Nanobody edits against an AfsR/SARP family regulator

An arginine projecting from a helix marked the middle of the site, with aliphatic side chains close by and acidic ones beyond. The target was an AfsR/SARP family transcriptional regulator from Trebonia sp., possibly a single domain of it, and the binder was a nanobody. All structures and binding effects were predicted, not measured, and could be mistaken.

Target sequence: MTAWRDEREIQAGQPRQLAVLGMLATRANRVVSRGELVDAVWGEEPPATAEGGIYTYVAGLRRALEPDRPRRAPDRPRRAPARVLVSAGGGYMLRLDPGCLDAGVFEQRLSQARDSRVAGDAAAAERAVTEALALWRGLPFAGVPGPFAEAERHRLGELRTGAAEDRADLLLMLGRAAEAVPELTALVAAHP

Starting nanobody: QVQLQESGGGLVQAGGSLRVSCAASGRYTGFNNMAWFRQAPGKEREFLAAMDYGGFTDYGDSVRGRFTISRDYAKNSVDLQLDGLRPEDTAVYYCAATYWGYNVDNPESYSYWGQGTQVTVSS

Backbone model:
């Protein structure tokens, strides 16, 4: 999960700054208005200083996303993705190059699993799902306030649960039931 | 393991309305964006509308103000209300979904597609 790596790199920052990053990342390559960011972070009762807060969080994110600008190969000109977080149209946009896919690695692994399962290769499907699950380092957005983070924790939790269930099914299909028992036990404990 | 199934297509008179629906089933239903596209014979697939998990919407310019997207997160479904239909709206309407939210108007951003539902608008 690209969000986990980015979260770890900037978790020394403010929790609301992480919510702004998450909102921008889940809508990458689209302009997110300042009002939408305020709603994502505070919901219906924002403080009077909310828009100023967004400006401050975006500035912090720009610094965090480009911490080594002076340290890039000093004999080369600056290159993309130096402008990862741009201002546009009364809001902000996180630019992701289609070739820079940390954000999409989980979906890529699930797509590989689906394709392998359709092809009848349950072993390849299980490996792809296991790799997808390995991207999880903990609960995303843990301790991050606001309605965006709450919704995203729920959404991502459902994805993790679905992947875990799919892996258990694949292990049973492969005759590896003993490996499925810990996974199934954890799922039952978490979702009685 | 996700399947998308469209419904609600059919024949309608110009100026009329129709509602197309798409249900997601199976595992992995935590999509960020669900979207509608359409494709008329001999034309490129056209973006109509998208709604993300937070309820934020995007619309294609040709349908803004006439079409309305809505999602039911509990049912894992997305609907498109088609109002003020014209013969030029005749096409196969496709549901699409993705776990991420970049380039939502580009069909290549979507990993999951339904089989489509035909909408025909007679003059």
């Amino acid at each position: 999960m690209t969000a986990w790596r980015d979260e770890r790199e900037i978790q020394a920052g403010q929790p609301r700054q992480l919510a702004v990053l998450g909102m921008l990342a889940t809508r990458a390559n689209r302009v997110v208005s300042r009002g939408e960011l305020v709603d994502a972070v505070w919901g219906e009762e924002p403080p009077a200083t909310a828009e100023g807060g967004i400006y401050t969080y975006v500035a912090g994110l720009r610094r965090a996303l480009e911490p080594d600008r002076p340290r890039r190969a000093p004999d080369r000109p600056r290159r993309a993705p130096a402008r990862v977080l741009v201002s546009a149209g009364g809001g902000y946009m996180l630019r992701l190059d289609p070739g820079c896919l940390d954000a999409g690695v989980f979906e890529q692994r699930l797509s590989q699993a689906r394709d392998s399962r359709v092809a009848g290769d349950a072993a390849a499907a299980e490996r792809a799902v296991t790799e997808a699950l390995a991207l999880w380092r903990g609960l995303p957005f843990a301790g991050v306030p606001g309605p965006f983070a709450e919704a995203e924790r729920h959404r991502l939790g459902e994805l993790r649960t679905g992947a875990a269930e799919d892996r258990a099914d694949l292990l049973l299909m492969l005759g590896r039931a003993a490996e499925a028992v810990p996974e199934l036990t954890a799922l039952v404990a978490a979702h009685p | 393991q996700v399947q998308l199934q469209e419904s609600g297509g059919g024949l309608v008179q110009a100026g009329g309305s129709l509602r197309v629906s798409c249900a997601a089933s199976g595992r992995y239903t935590g999509f960020n964006n669900m979207a509608w596209f359409r494709q008329a014979p001999g034309k490129e697939r056209e973006f109509l509308a998208a709604m993300d998990y937070g309820g934020f919407t995007d619309y294609g310019d040709s349908v803004r103000g006439r079409f309305t997207i809505s999602r039911d997160y509990a049912k894992n479904s997305v609907d498109l209300q088609l109002d003020g239909l014209r013969p030029e709206d005749t096409a196969v309407y496709y549901c699409a979904a993705t776990y991420w939210g970049y380039n939502v108007d580009n069909p290549e951003s979507y990993s999951y597609w339904g089989q489509g539902t035909q909408v025909t608008v007679s003059s």

Residues are numbered sequentially along each chain, not by an antibody scheme. Edits always refer to the binder, and each round was compared with the working design, the best up to that point.

Round 1. The predicted consequence of R27G/N32L/Y53N/Y112F was greatly weakened binding. In CDR1, binder Arg27 had formed a salt bridge with target Asp166, and binder Asn32 had hydrogen-bonded to the target's Thr26 backbone. Tyr53 in CDR2 had rested against target Ala151 and Arg155, while Tyr112 in CDR3 was peripheral. The variant could not be placed reliably, and no single edit could be blamed.

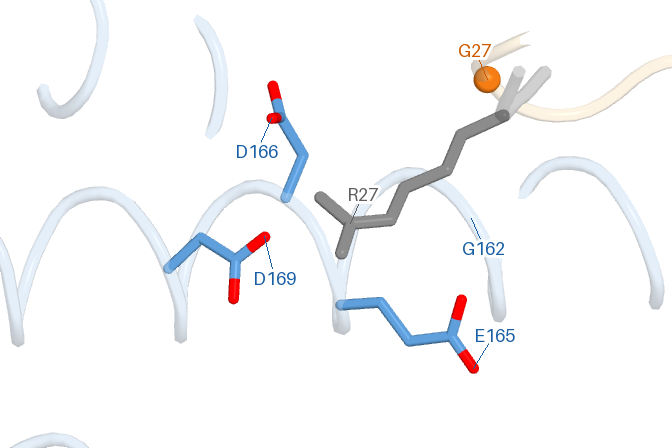
R27G overlaid on the earlier pose near target Gly162, Glu165 and Asp166, with the old side chain gray, the new one orange and target residues blue. Only one of the repeated predictions is pictured each time, with dashes for its possible hydrogen bonds; the text counts only contacts that most of the models share.

Round 2. For N33Y, the predicted outcome was essentially no change in affinity. Asn33 in CDR1 had no consistent contact, and tyrosine only grazed target Thr26 and Arg27. The ring apparently fitted without adding anything useful, and it was not kept.

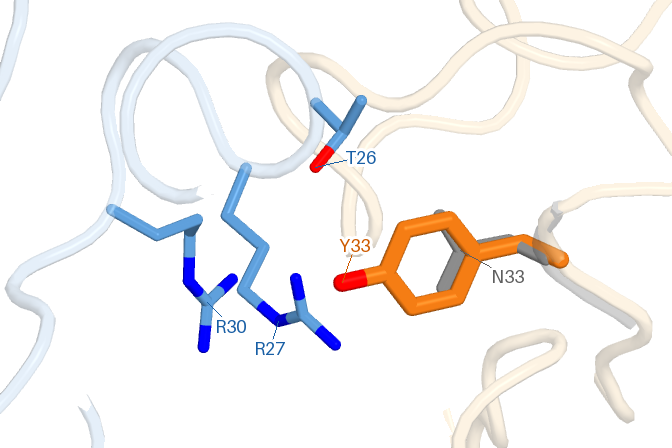
N33Y beside target Thr26, Arg27 and Arg30.

Round 3. F31D produced much looser predicted binding. Phe31 in CDR1 had only brushed target Arg155, so its contacts did not explain why the variant lacked a dependable pose. The ring may have supported the loop's shape in a way that a small, charged aspartate could not.

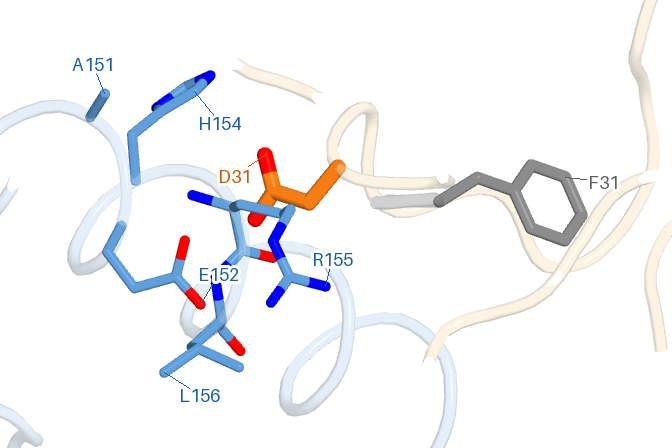
F31D overlaid on the earlier pose near target Glu152, His154 and Arg155.

Round 4. D52A/Y53Q/Y99R/Y102T was predicted to be a far poorer binder. It removed the salt bridge from CDR2 Asp52 to target Arg27, along with three aromatic rings. Binder Tyr53 had lain against target Ala151 and Arg155, Tyr99 in CDR3 against target Glu107, Leu110 and Leu159, and binder Tyr102 against target Ala28. No trustworthy pose emerged, and the losses could not be separated.

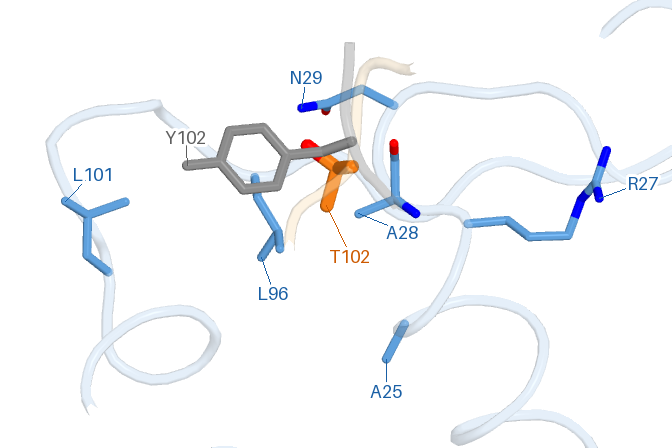
Y102T overlaid on the earlier pose near target Ala28, Asn29 and Leu101.

Round 5. N32L alone sharply reduced predicted binding. Binder Asn32 had leaned on target Arg155 and hydrogen-bonded to the Thr26 backbone. Leucine is similar in size, but its side chain cannot hydrogen-bond, and the variant found no convincing pose. This edit alone could have accounted for round 1.

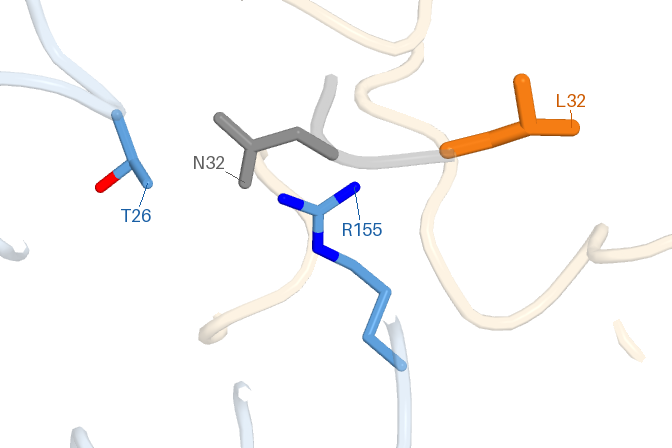
N32L overlaid on the earlier pose beside target Thr26 and Arg155.

Round 6. Swapped into the working design, N32L/Y53S/Y102G/Y112Q severely impaired predicted binding. Besides replacing binder Asn32, it stripped the rings that had met target Ala151, Arg155 and Ala28, and the one at the rim near Arg114. The pose was again uncertain. With N32L present, little could be learned about the three tyrosines.

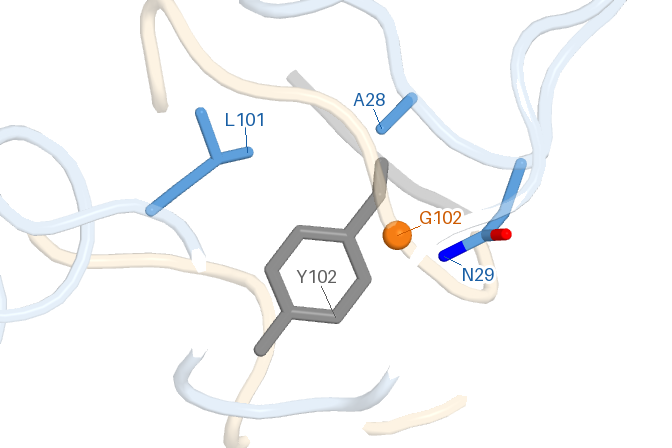
Y102G near target Ala28, Asn29 and Leu101.

Round 7. The predicted consequence of Y28R/D58E/Y99A/Y102F was much weaker binding. Tyr28 in CDR1 had covered target Leu110, Gly162 and Ala163 and hydrogen-bonded to Asp166, while Asp58 in CDR2 had paired with target Arg27 and Arg30. The variant had no reliable pose. Losing binder Tyr28 and Tyr99, which shared target Leu110, seemed a likelier cause than the two conservative edits, though this remained an inference.

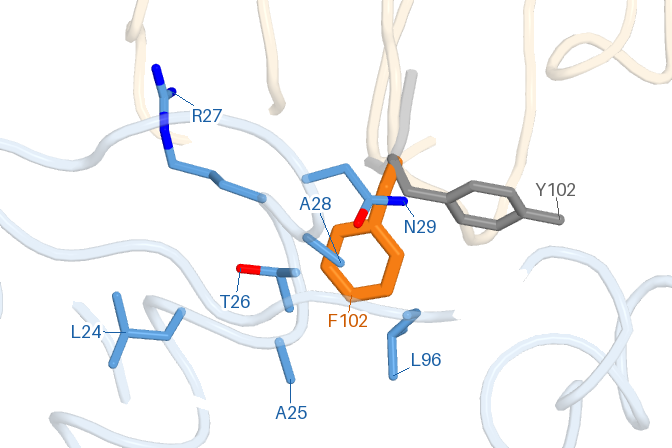
Y102F overlaid on the earlier pose near target Ala25, Ala28 and Leu96.

Round 8. For G54A, the predicted outcome was a gain of affinity. Gly54 in CDR2 had made no lasting contact, whereas alanine lightly touched target Phe148 and Ala151. Binder Tyr53 gained contact with target His154, and binder Phe56 with target Asp39 and Ala40, although binder Trp100 left target Met1. The methyl group may have steadied the loop against this nonpolar patch. G54A entered the working design.

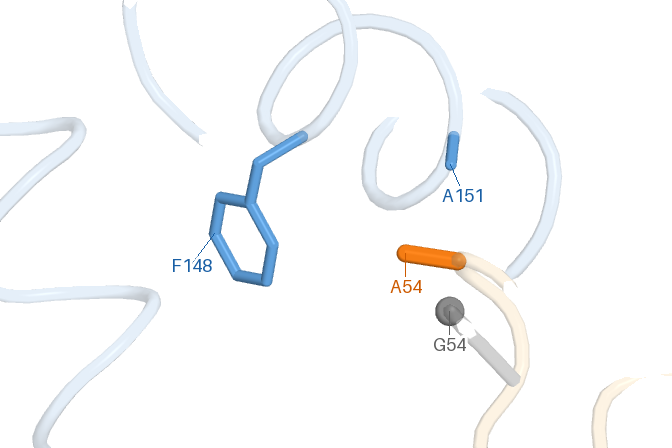
G54A beside target Phe148 and Ala151.

Round 9. R27K/F56R/Y102V/S111R produced far looser predicted binding. Binder Arg27 had been pairing with target Glu165, Asp166 and Asp169, and lysine at least kept its charge. Binder Phe56 had nestled against target Met23, Glu36, Asp39 and Ala40, binder Tyr102 had met target Ala28, and Ser111 in CDR3 had skimmed target Glu107. Although both new arginines replaced residues near target acids, no credible pose formed. The cause was not isolated.

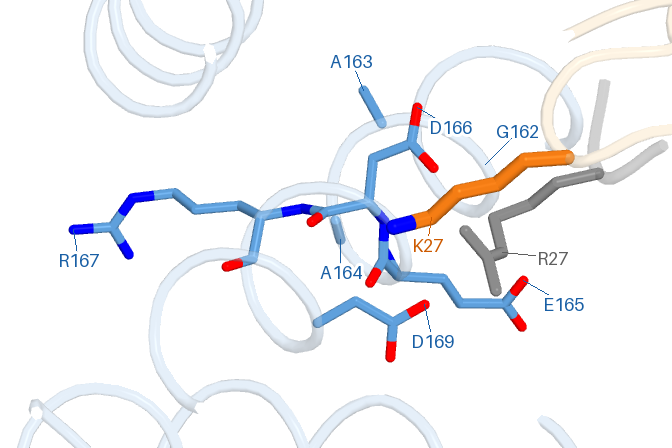
R27K overlaid on the earlier pose near target Glu165, Asp166 and Asp169.

Round 10. D58T/W100F/Y102F/V104A was predicted to be a poorer binder. Binder Thr58 offered a hydrogen bond to target Arg30 where aspartate had formed salt bridges with Arg27 and Arg30. In CDR3, Ala104 kept little of valine's contact with target Arg30. Binder Phe100 lost tryptophan's hydrogen bond to the target's Ala103 backbone but reached Leu156 and Leu159, and binder Phe102 added target Leu101. The weaker hold on the arginines plausibly outweighed these nonpolar gains.

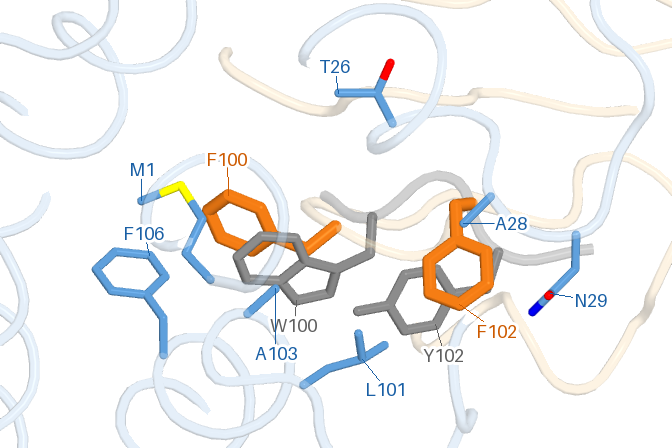
W100F and Y102F near target Ala28, Leu101, Ala103 and Phe106.

Round 11. N32L, now on the design carrying G54A, again greatly reduced predicted binding. Binder Asn32 had rested against target Arg155, but leucine held no stable contact. The nanobody shifted, and its Arg27 lost contact with target Gly162 and Glu165. Together with round 5, this suggested that the position needed asparagine's shape or polarity.

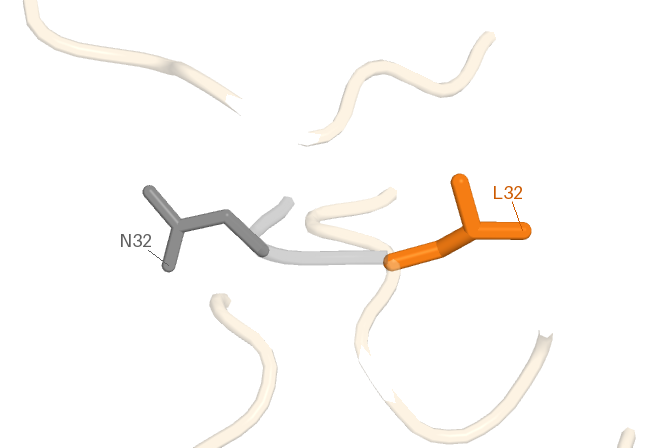
N32L with the old binder overlaid on the new pose, and no target residue close enough to be drawn.

Round 12. Swapped into the working design, N103G boosted predicted binding. Asn103 in CDR3 had only skirted target Ala28 and Asn29, whereas glycine formed a backbone-to-backbone hydrogen bond with target Thr26. Its flexibility and lack of a side chain probably let the loop approach more closely. Binder Tyr28 also reached target Phe106, and binder Arg27 no longer sat near the like-charged target Arg117, though a few other contacts lapsed. N103G was carried forward.

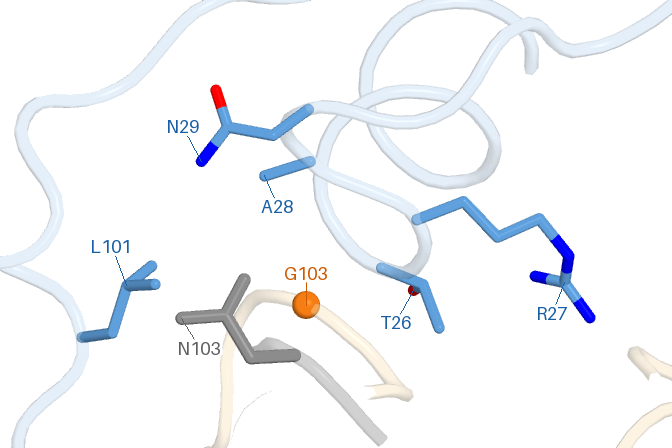
N103G beside target Thr26, Ala28 and Asn29.

Round 13. The predicted consequence of R27K/G30A/W100F/Y102M was strengthened binding. Binder Lys27 kept the salt bridges to target Glu165 and Asp166, lost the one to Asp169 and hydrogen-bonded to the Gly162 backbone. Ala30 in CDR1 retained glycine's backbone hydrogen bond to target Arg155 and added side-chain contact with Arg155 and Leu159. Binder Phe100 stayed against target Phe106 and Leu156, gaining Leu159 and a backbone hydrogen bond to Glu107. Binder Met102 took over tyrosine's place against target Ala25 and Leu96.

A snugger fit around target Leu159 was a plausible reason, but no edit could be credited alone. R27K and W100F had also appeared in rounds 9 and 10, so those results had not ruled them out. All four edits were kept.

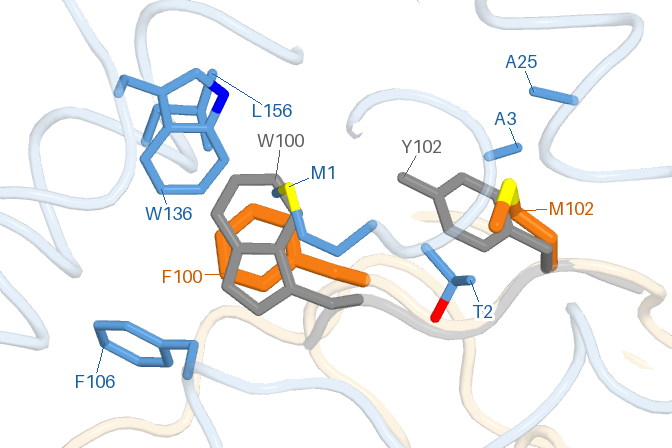
W100F and Y102M near target Ala25, Phe106, Trp136 and Leu156.

Round 14. For Y99R, the predicted outcome was a large loss of affinity. Binder Tyr99 had fitted among target Phe106, Glu107, Leu110 and Leu159, with backbone hydrogen bonds to Glu107 and Arg155. Arginine lost these contacts and ended up near the like-charged target Arg114 as the nanobody shifted. The largely nonpolar patch apparently suited a ring better than a positive charge, consistent with rounds 4 and 7, where the ring was also removed.

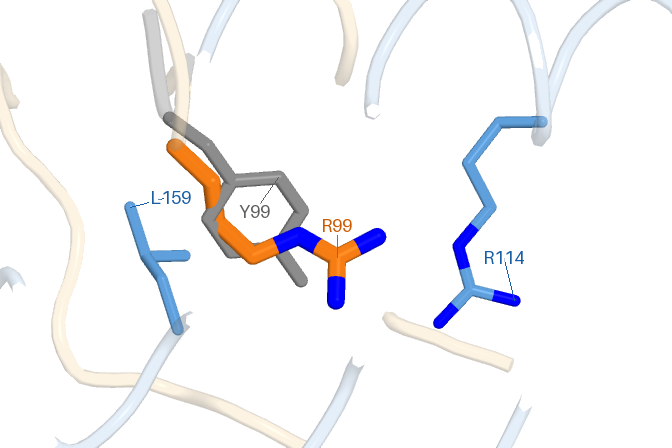
Y99R with the old binder overlaid on the new pose, near target Arg114 and Leu159.

Round 15. Y59W produced roughly equivalent predicted binding. Both tyrosine and tryptophan at this CDR2 position hydrogen-bonded to target Arg30 through their backbone, which probably made the choice of ring unimportant. Tyrosine was retained.

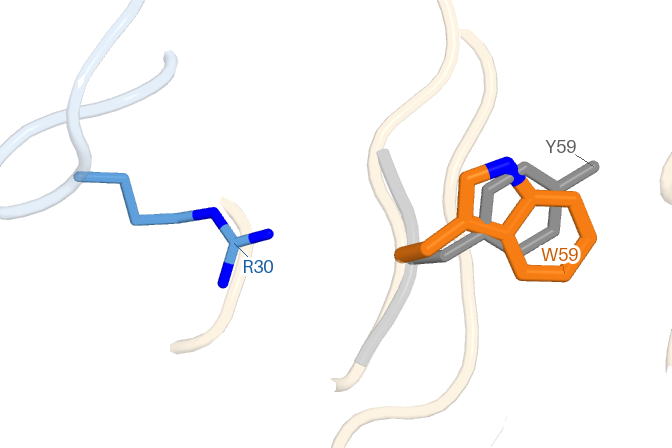
Y59W beside target Arg30.

The best design was that of round 13, carrying R27K/G30A/G54A/W100F/Y102M/N103G. It was predicted to bind far better than the start, with a confidently modelled interface.

Final nanobody: QVQLQESGGGLVQAGGSLRVSCAASGKYTAFNNMAWFRQAPGKEREFLAAMDYAGFTDYGDSVRGRFTISRDYAKNSVDLQLDGLRPEDTAVYYCAATYFGMGVDNPESYSYWGQGTQVTVSS

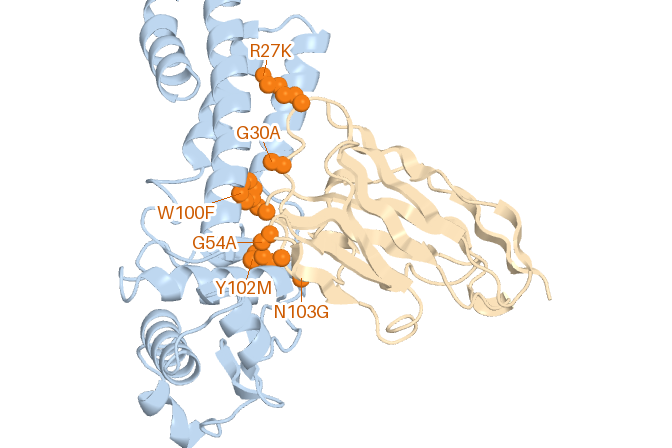
The whole final complex, with the target pale blue, the binder pale orange and the side chains that differ from the start as orange spheres.

The predictions favored aromatic rings at binder positions 28, 99 and 100, covering the target's Phe106, Leu110, Leu156 and Leu159. Around target Arg155, they favored binder Asn32, Phe31 and Tyr53. Small residues suited the close approaches: alanine at binder position 54 by target Phe148, glycine at 103 against the target's Thr26 backbone and, less certainly, alanine at 30. Binder Phe56 and Met102 supplied further nonpolar contact.

At the edges, the favored design matched charges, with binder Lys27 facing target Glu165 and Asp166, and binder Asp52, Asp58 and Asp105 facing target Arg27 and Arg30, though none of these pairs was tested alone. Larger rings at binder positions 33 and 59 brought no predicted benefit. The edits that the predictions most clearly advised avoiding were aspartate at 31, leucine at 32 and arginine at 99.